# An antibody Fv against an AraC family transcriptional regulator

The target was an AraC family transcriptional regulator from Bacillota, possibly a single domain of it.

Target sequence: MHPIEQLLANNNTTTTDVESNTRLKEGSLQKIIDKDIRTSDISLRILSQIAIFLNTGADIIAKQLSDIEVVSDLVFLIED

Starting Fv, numbered sequentially along each chain: VH: QVQLQQSGAELARPGASVKLSCKASGYTFTGYSMQWLKQRPGQGLEWIGAIVPGSGYTKFTQKFKDKATLTADKSSTTAYMQLSSLASEDSAVYYCARLVIKEDGYDYWGQGTTLTVSS VL: QAVVTQESALTTSPGETVTLTCRSSTGAVGAGYDANWVQEKPDHLFTGLIGGTSNRGPGVPARFSGSLIGDKAALIITGAQTEDEAIYFCALIRAMTSVFGGGTKLTVL

This is the structural model for those sequences.
């Protein structure tokens, strides 16, 4: 599960909810997920729209995504 | 056609709770957020909050976050707002409305439900 | 929190062009918000007019248009008609969150 998918699921919401209720274009988050874009390569514009939707700051979203990504990377290494 | 049909007038006592309904038809219920608004006599519209019916995700004005609870039933395409700990200032007309961000905006409105809180 | 300010009342005549404005206390309306315009007629009849700052809703007469003028959102009624007498609300929207203005009472004499 991509960190964006996990973050939104943790907040009881979806990529479709965010895309439909912010200035993001339809499919913009799905493209990030499909291409497995790393947290460090996600634009501030996208992080900001997620943050606005979740009533929080873009800095908080960046940290939460990075933390999820780190845990996901560790689990993958252990399960191999 | 799109239609939002709200439940009938309510009479309640202080301290009680009430659950208002908004039946949606004519569109994909889970595809659009449902908004709830309050209008006291002689006053403008006050935004209470919104729900995304598909996920159940909600947002509220700070004033209403402990007053209102929003739910949605996908099978009946009905949104609900429960108001708790009723007081006289809760007497108002309450509206549901559909919001389509980036497009038509607040395009369809329910007819309103009048709530009277009296001792 | 943002405060949305509108003219409290405006008077116009049939055939005239009237502009209603909508201002945010937190800065320019512009790219920060989507402005919406909603009409209230007697007996609590609400009709959406403009969404996304300039998009006319379905069935809305062409005389209604929305735009930005400076740091404000504007509803322009080109050639006002007597049936346009109503209360007009502006809503500024950001990610499902809306803030409504106090409404403008438009009188058409």
């Amino acid at each position: 599960m991509h960190p964006i998918e996990q973050l939104l699921a943790n907040n009881n919401t979806t990529t479709t909810d965010v895309e439909s209720n912010t200035r993001l274009k339809e499919g913009s988050l799905q493209k990030i997920i499909d291409k497995d874009i790393r947290t460090s390569d996600i634009s501030l514009r996208i992080l900001s729209q997620i943050a606005i939707f979740l009533n929080t700051g873009a800095d908080i979203i960046a940290k939460q995504l990075s933390d999820i990504e780190v845990v996901s990377d560790l689990v993958f290494l252990i399960e191999d | 056609q799109v239609q939002l049909q709200q439940s009938g007038a309510e009479l309640a006592r202080p301290g009680a709770s009430v659950k208002l309904s908004c039946k949606a038809s004519g569109y994909t219920f889970t595809g659009y957020s449902m908004q709830w608004l309050k209008q006291r006599p002689g006053q403008g519209l006050e935004w209470i909050g919104a729900i995304v019916p598909g996920s159940g995700y909600t947002k509220f004005t700070q004033k209403f976050k402990d007053k209102a609870t929003l739910t949605a039933d996908k099978s009946s395409t009905t949104a609900y707002m429960q108001l708790s700990s009723l007081a006289s200032e809760d007497s108002a007309v309450y509206y549901c409305a559909r919001l389509v961000i980036k497009e038509d905006g607040y395009d369809y409105w329910g007819q309103g439900t009048t709530l009277t809180v009296s001792s | 929190q943002a405060v949305v300010t509108q003219e409290s009342a405006l008077t116009t005549s049939p055939g005239e062009t009237v502009t209603l404005t909508c201002r945010s206390s937190t800065g320019a309306v512009g790219a920060g918000y989507d402005a919406n315009w909603v009409q209230e007629k007697p007996d609590h009849l609400f009709t959406g007019l403009i969404g996304g700052t300039s998009n006319r809703g379905p069935g809305v007469p062409a005389r209604f248009s929305g735009s930005l003028i400076g740091d404000k959102a504007a509803l322009i009624i080109t050639g006002a008609q007597t049936e346009d007498e109503a209360i007009y609300f502006c809503a500024l929207i950001r990610a499902m969150t809306s803030v409504f203005g106090g409404g403008t009472k438009l009188t058409v004499l």

All structures and effects on binding described here were computed, not measured.

## CDR-L1, CDR-H2 and CDR-H3

The first mutant carried L:D34P (H: and L: mark the antibody's heavy and light chains; target residues have no prefix). In CDR-L1, L:D34 formed a salt bridge with R23. The mutant ranked worse than its parent, the best design so far. Proline only grazed R23, and the L:Y33 backbone lost its hydrogen bond to that arginine. Removing the negative charge probably loosened the loop's hold on R23, though proline may also have distorted the backbone.

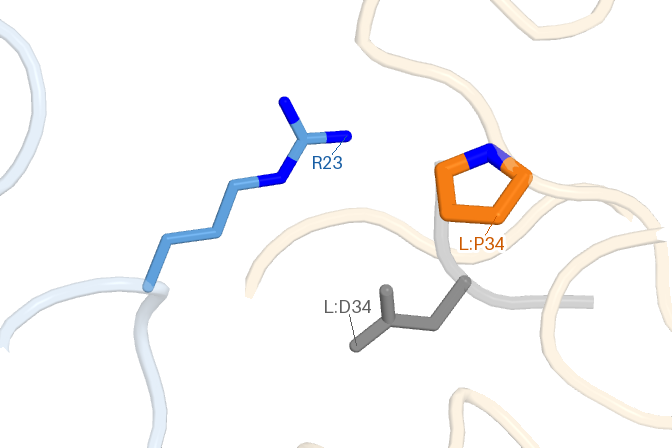
L:D34P beside R23, with the old side chain in gray, the new one in orange and the target in blue. Here and below, any dashes link polar atoms that lie close in one sampled model; the description keeps to bonds found in a majority of the models.

H:S55N and H:Y57D came together in CDR-H2. H:S55 hydrogen-bonded to D17, while H:Y57 lay against T13, F53 and L54 and bonded to the F53 backbone. The pair was predicted to weaken binding greatly. No reliable pose emerged, but a carboxylate would plausibly suit this hydrophobic patch poorly, especially near the acidic D17.

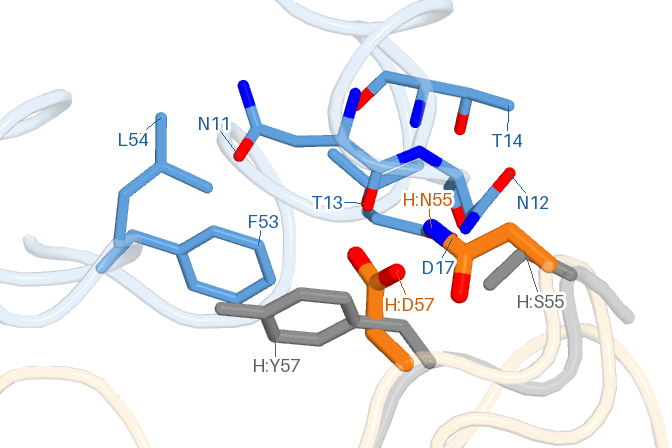
H:Y57D and H:S55N overlaid on the parent's pose, near T13, D17, F53 and L54.

H:G105D altered a CDR-H3 glycine with no steady target contact, and L:A31D an alanine that brushed R23. The modelled interaction got much weaker. This complex could not be placed with confidence either, so contacts offered no explanation.

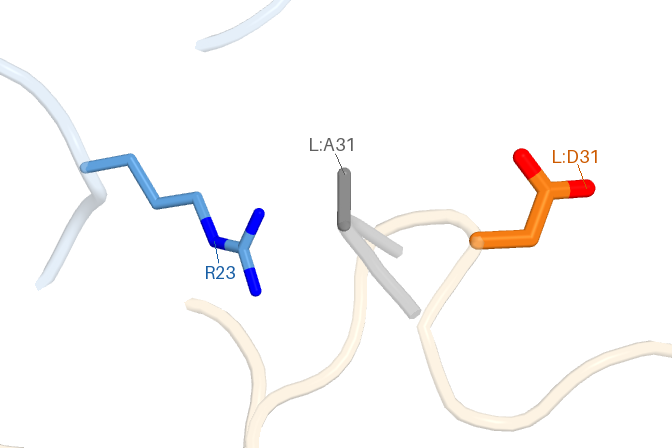
L:A31D overlaid on the parent's pose, beside R23.

The next mutant combined H:S55G, at the serine bonded to D17, with L:Y33R, at a tyrosine whose backbone bonded to R23. It ranked worse. Glycine made only glancing contact with N12 and D17, while the new arginine kept the backbone bond. The missing hydroxyl or a positive charge near R23 could have been responsible.

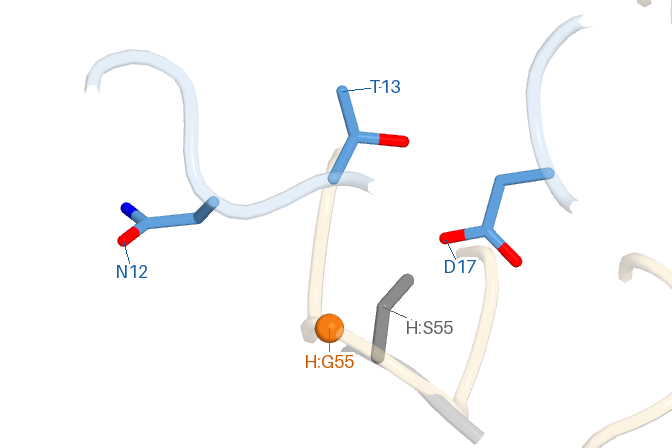
H:S55G near N12, T13 and D17.

## The F53 patch and the light-chain loops

H:V52I added a methylene group to a CDR-H2 valine resting against D17. This was predicted to strengthen binding, and the mutant became the parent. Isoleucine kept the D17 contact and also reached F53 on a target helix, probably filling space beside its ring.

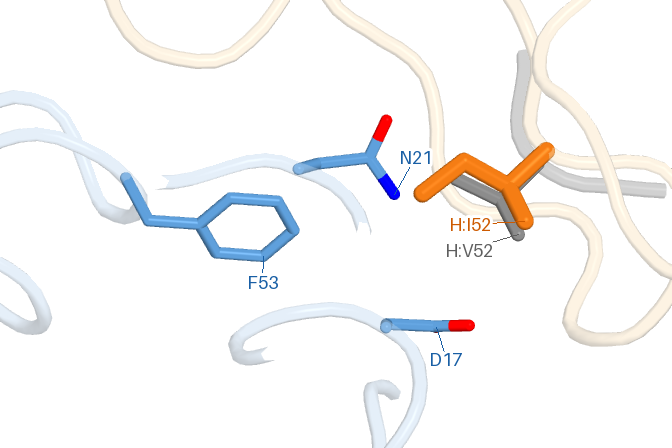
H:V52I among D17, N21 and F53.

L:G57L changed a CDR-L2 glycine that had no lasting contact with the target. Predicted binding was essentially unchanged, and the mutation was not kept. Leucine found no partner either, consistent with a position outside the interface.

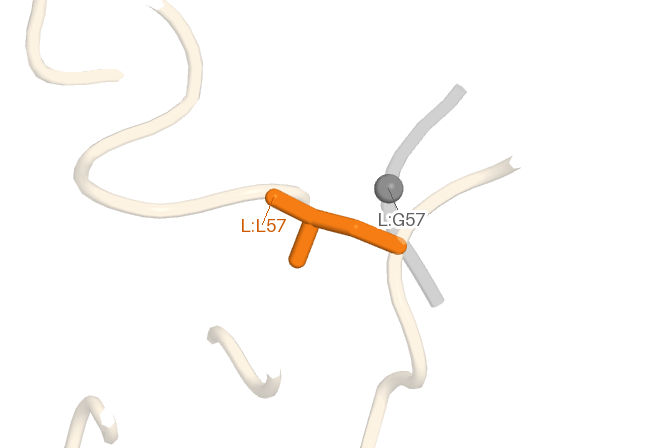
L:G57L, with no target residue close enough to be drawn.

H:Y57F was paired with L:G32E. In this parent, the tyrosine touched T13 and F53 and bonded to the F53 backbone, while the glycine skimmed R23. The modelled interaction got stronger, and both mutations were carried forward. Phenylalanine gave up the hydrogen bond but packed against T13, F53 and L54. L:E32 hardly met R23, yet the backbones of L:G30 and L:A31 now bonded to it. Better hydrophobic packing, a repositioned CDR-L1, or both may have helped.

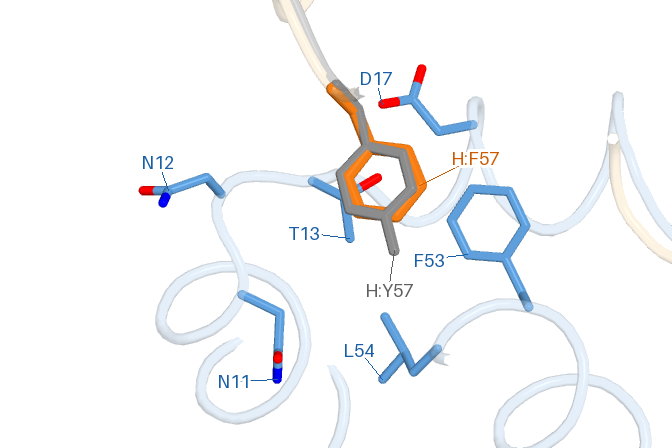
H:Y57F beside T13, D17, F53 and L54.

## CDR-H1 and CDR-L3

H:S33N lengthened a CDR-H1 serine that only just reached N21, and L:R94Q replaced a CDR-L3 arginine lying against I52. Together they were predicted to improve binding, giving a new parent. H:N33 hydrogen-bonded to N21, and L:Q94 preserved the I52 contact without a charge. Amides pair well, so the new bond was a plausible contributor, but neither mutation was tested alone.

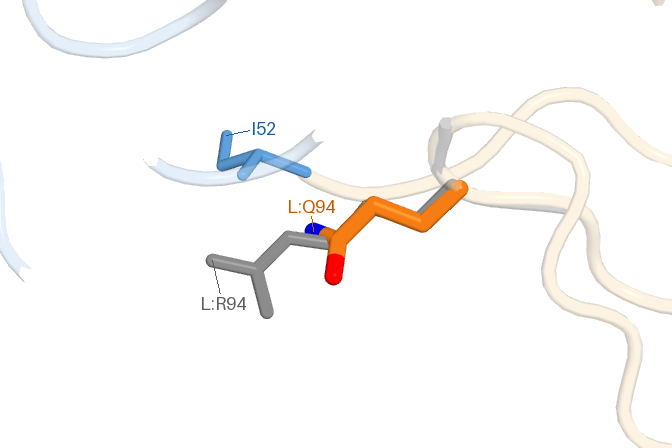
L:R94Q next to I52.

## Around F53, N21 and R23

H:F57V and H:K59T shortened neighbouring CDR-H2 side chains. The phenylalanine covered T13, F53 and L54, and the lysine bonded to N55 and the backbones of I52 and F53. This mutant ranked far worse. Valine retained only T13, threonine held no steady contact, and L:M96 came away from F53. Both replacements seemed too short to reach their former partners.

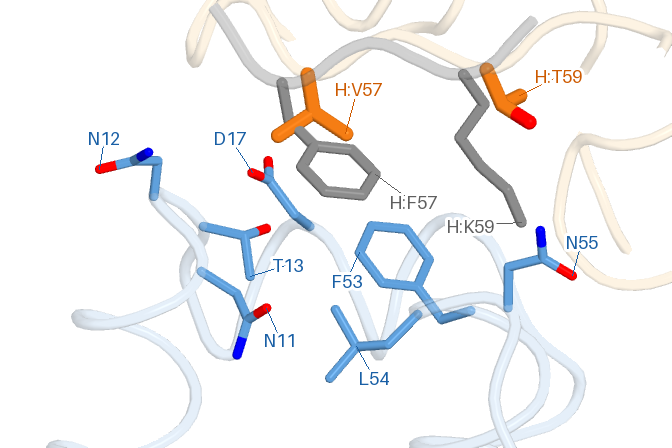
H:F57V and H:K59T near T13, F53, L54 and N55.

H:I52N made the side chain touching D17 and F53 polar, while L:G30W added bulk where the backbone bonded to R23. A large weakening of binding was predicted. Asparagine bonded to D17 but left F53, and tryptophan made only faint contact with R23. The L:D34 salt bridge and the contact between H:F57 and L54 also disappeared. New polar contacts, including a backbone bond from L:A95 to N21, apparently could not offset these losses.

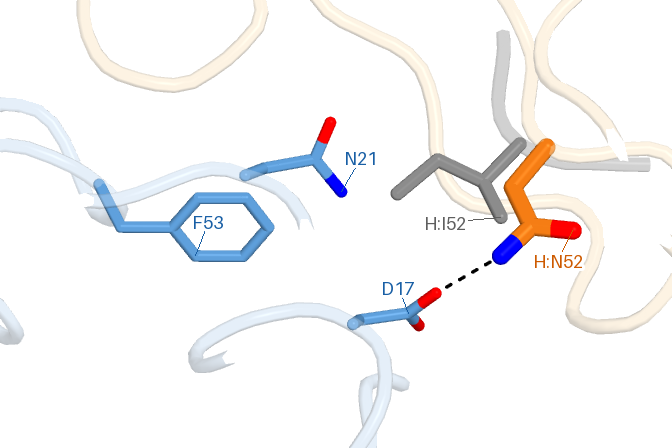
H:I52N among D17, N21 and F53.

H:F57T removed the ring covering T13, F53 and L54, and H:I101L reshaped a CDR-H3 residue resting on N21. The pair was predicted to impair binding severely. Leucine kept N21 and added T22, but threonine touched only F53, and L:A31 lost its bond to R23. Reduced coverage of the hydrophobic patch was again a likely cause, although the leucine may have contributed.

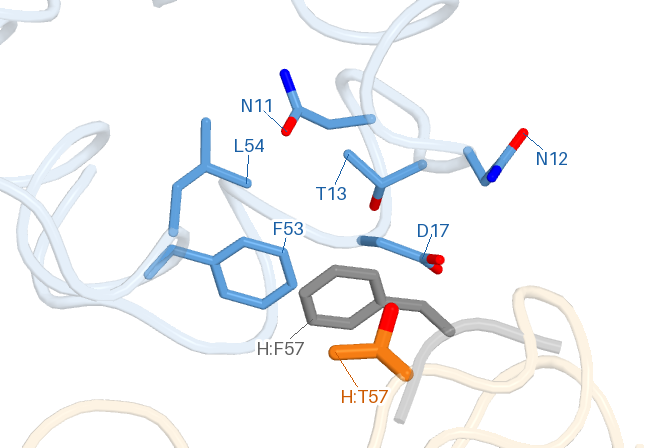
H:F57T beside T13, F53 and L54.

## CDR-L1 at R23

L:A31D was then tried alone, at an alanine whose backbone now bonded to R23. The mutant ranked about level with the parent and was not adopted. Aspartate kept the backbone bond and formed no salt bridge. This cast suspicion on H:G105D in the earlier pairing, although the parent had changed since then.

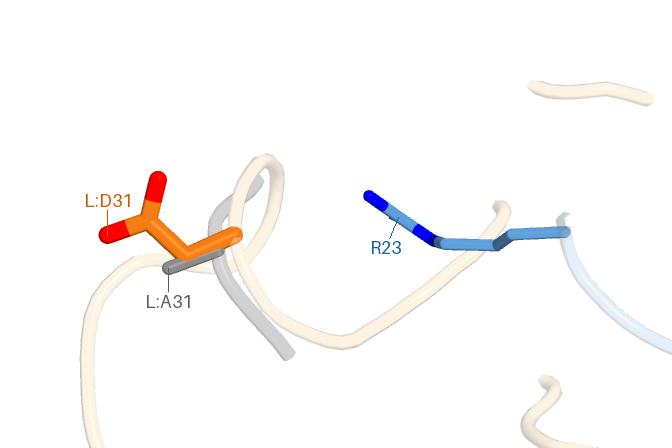
L:A31D beside R23.

L:G30Q added a side chain to the adjacent glycine, also bonded to R23 through its backbone. The modelled interaction stayed about as strong, and the parent was retained. Glutamine preserved that bond, though the one from L:A31 was lost. Because the contact used the main chain, a flexible side chain probably made little difference.

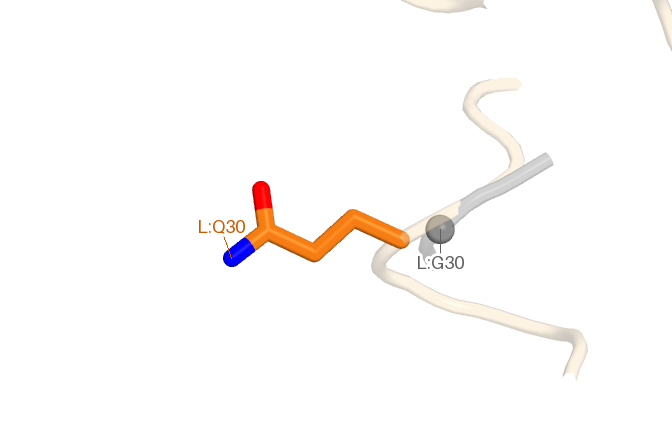
L:G30Q, with no target residue near enough to be shown.

## CDR-H2 and CDR-H3

H:S55H replaced the serine bonded to D17, and H:F57L the ring over T13, F53 and L54. The modelled interaction became far weaker. Histidine still bonded to D17 and also touched T14, but leucine retained only F53. As with valine and threonine, this suggested that the patch favored a broad aromatic face, though the histidine could have shared the blame.

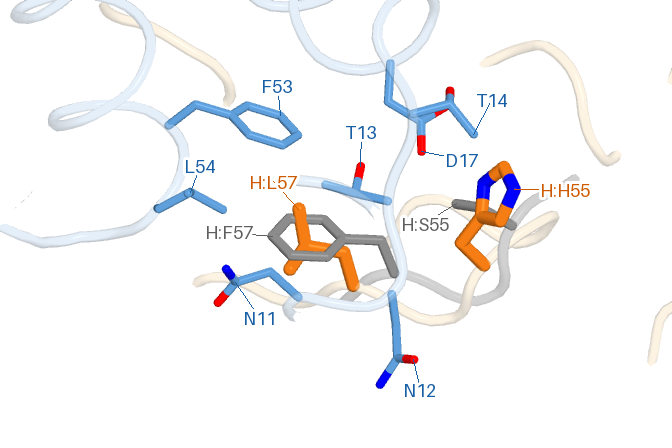
H:F57L and H:S55H near T13, T14, D17, F53 and L54.

H:S55H, again at the D17 contact, was also combined with H:K102L. This CDR-H3 lysine packed against T22 and bonded to the backbones of E19, T22 and L24. The mutant ranked worse. Histidine now touched only T14, and leucine rested on R23, which lost its L:D34 salt bridge and L:A31 bond. Leucine cannot replace an ammonium group that donates hydrogen bonds to backbone carbonyls, which probably explained part of the decline.

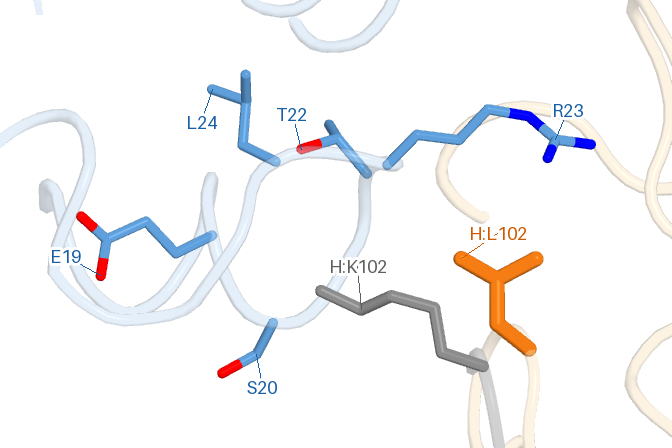
H:K102L beside E19, S20, T22, R23 and L24.

## What the target wants from a binder

The best design carried H:S33N, H:V52I, H:Y57F, L:G32E and L:R94Q. It ranked far better than the starting Fv, and its interface was predicted with confidence.

Final sequence: VH: QVQLQQSGAELARPGASVKLSCKASGYTFTGYNMQWLKQRPGQGLEWIGAIIPGSGFTKFTQKFKDKATLTADKSSTTAYMQLSSLASEDSAVYYCARLVIKEDGYDYWGQGTTLTVSS VL: QAVVTQESALTTSPGETVTLTCRSSTGAVGAEYDANWVQEKPDHLFTGLIGGTSNRGPGVPARFSGSLIGDKAALIITGAQTEDEAIYFCALIQAMTSVFGGGTKLTVL

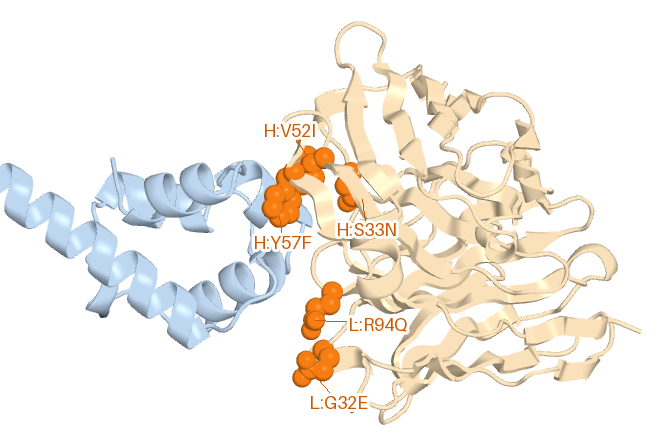
The final complex, with the target in pale blue, the Fv in pale orange and side chains that differ from the start as orange spheres.

The predictions favored hydrophobic coverage around F53: isoleucine at H:52, the only gain isolated by a single mutation, and an aromatic ring at H:57 spanning T13, F53 and L54. L:Q94, L:A95 and L:M96 extended this packing across I52, F53 and N21, and H:I101 also rested on N21.

Around that patch, the predictions favored well-placed polar groups: asparagine at H:33 for N21, serine at H:55 for D17, and long lysines at H:59 and H:102 to reach the target's backbone. R23 was held by an acid at L:34 and by the CDR-L1 backbone, where L:Q30 and L:D31 were tolerated without benefit.

The predictions argued against removing the L:34 acid. They also disfavored non-aromatic residues at H:57, a polar residue at H:52, replacement of H:S55 or either lysine, and possibly aspartate at H:105, tryptophan at L:30 or arginine at L:33. Apart from L:34, these cautions came from paired mutations, so each remains an inference.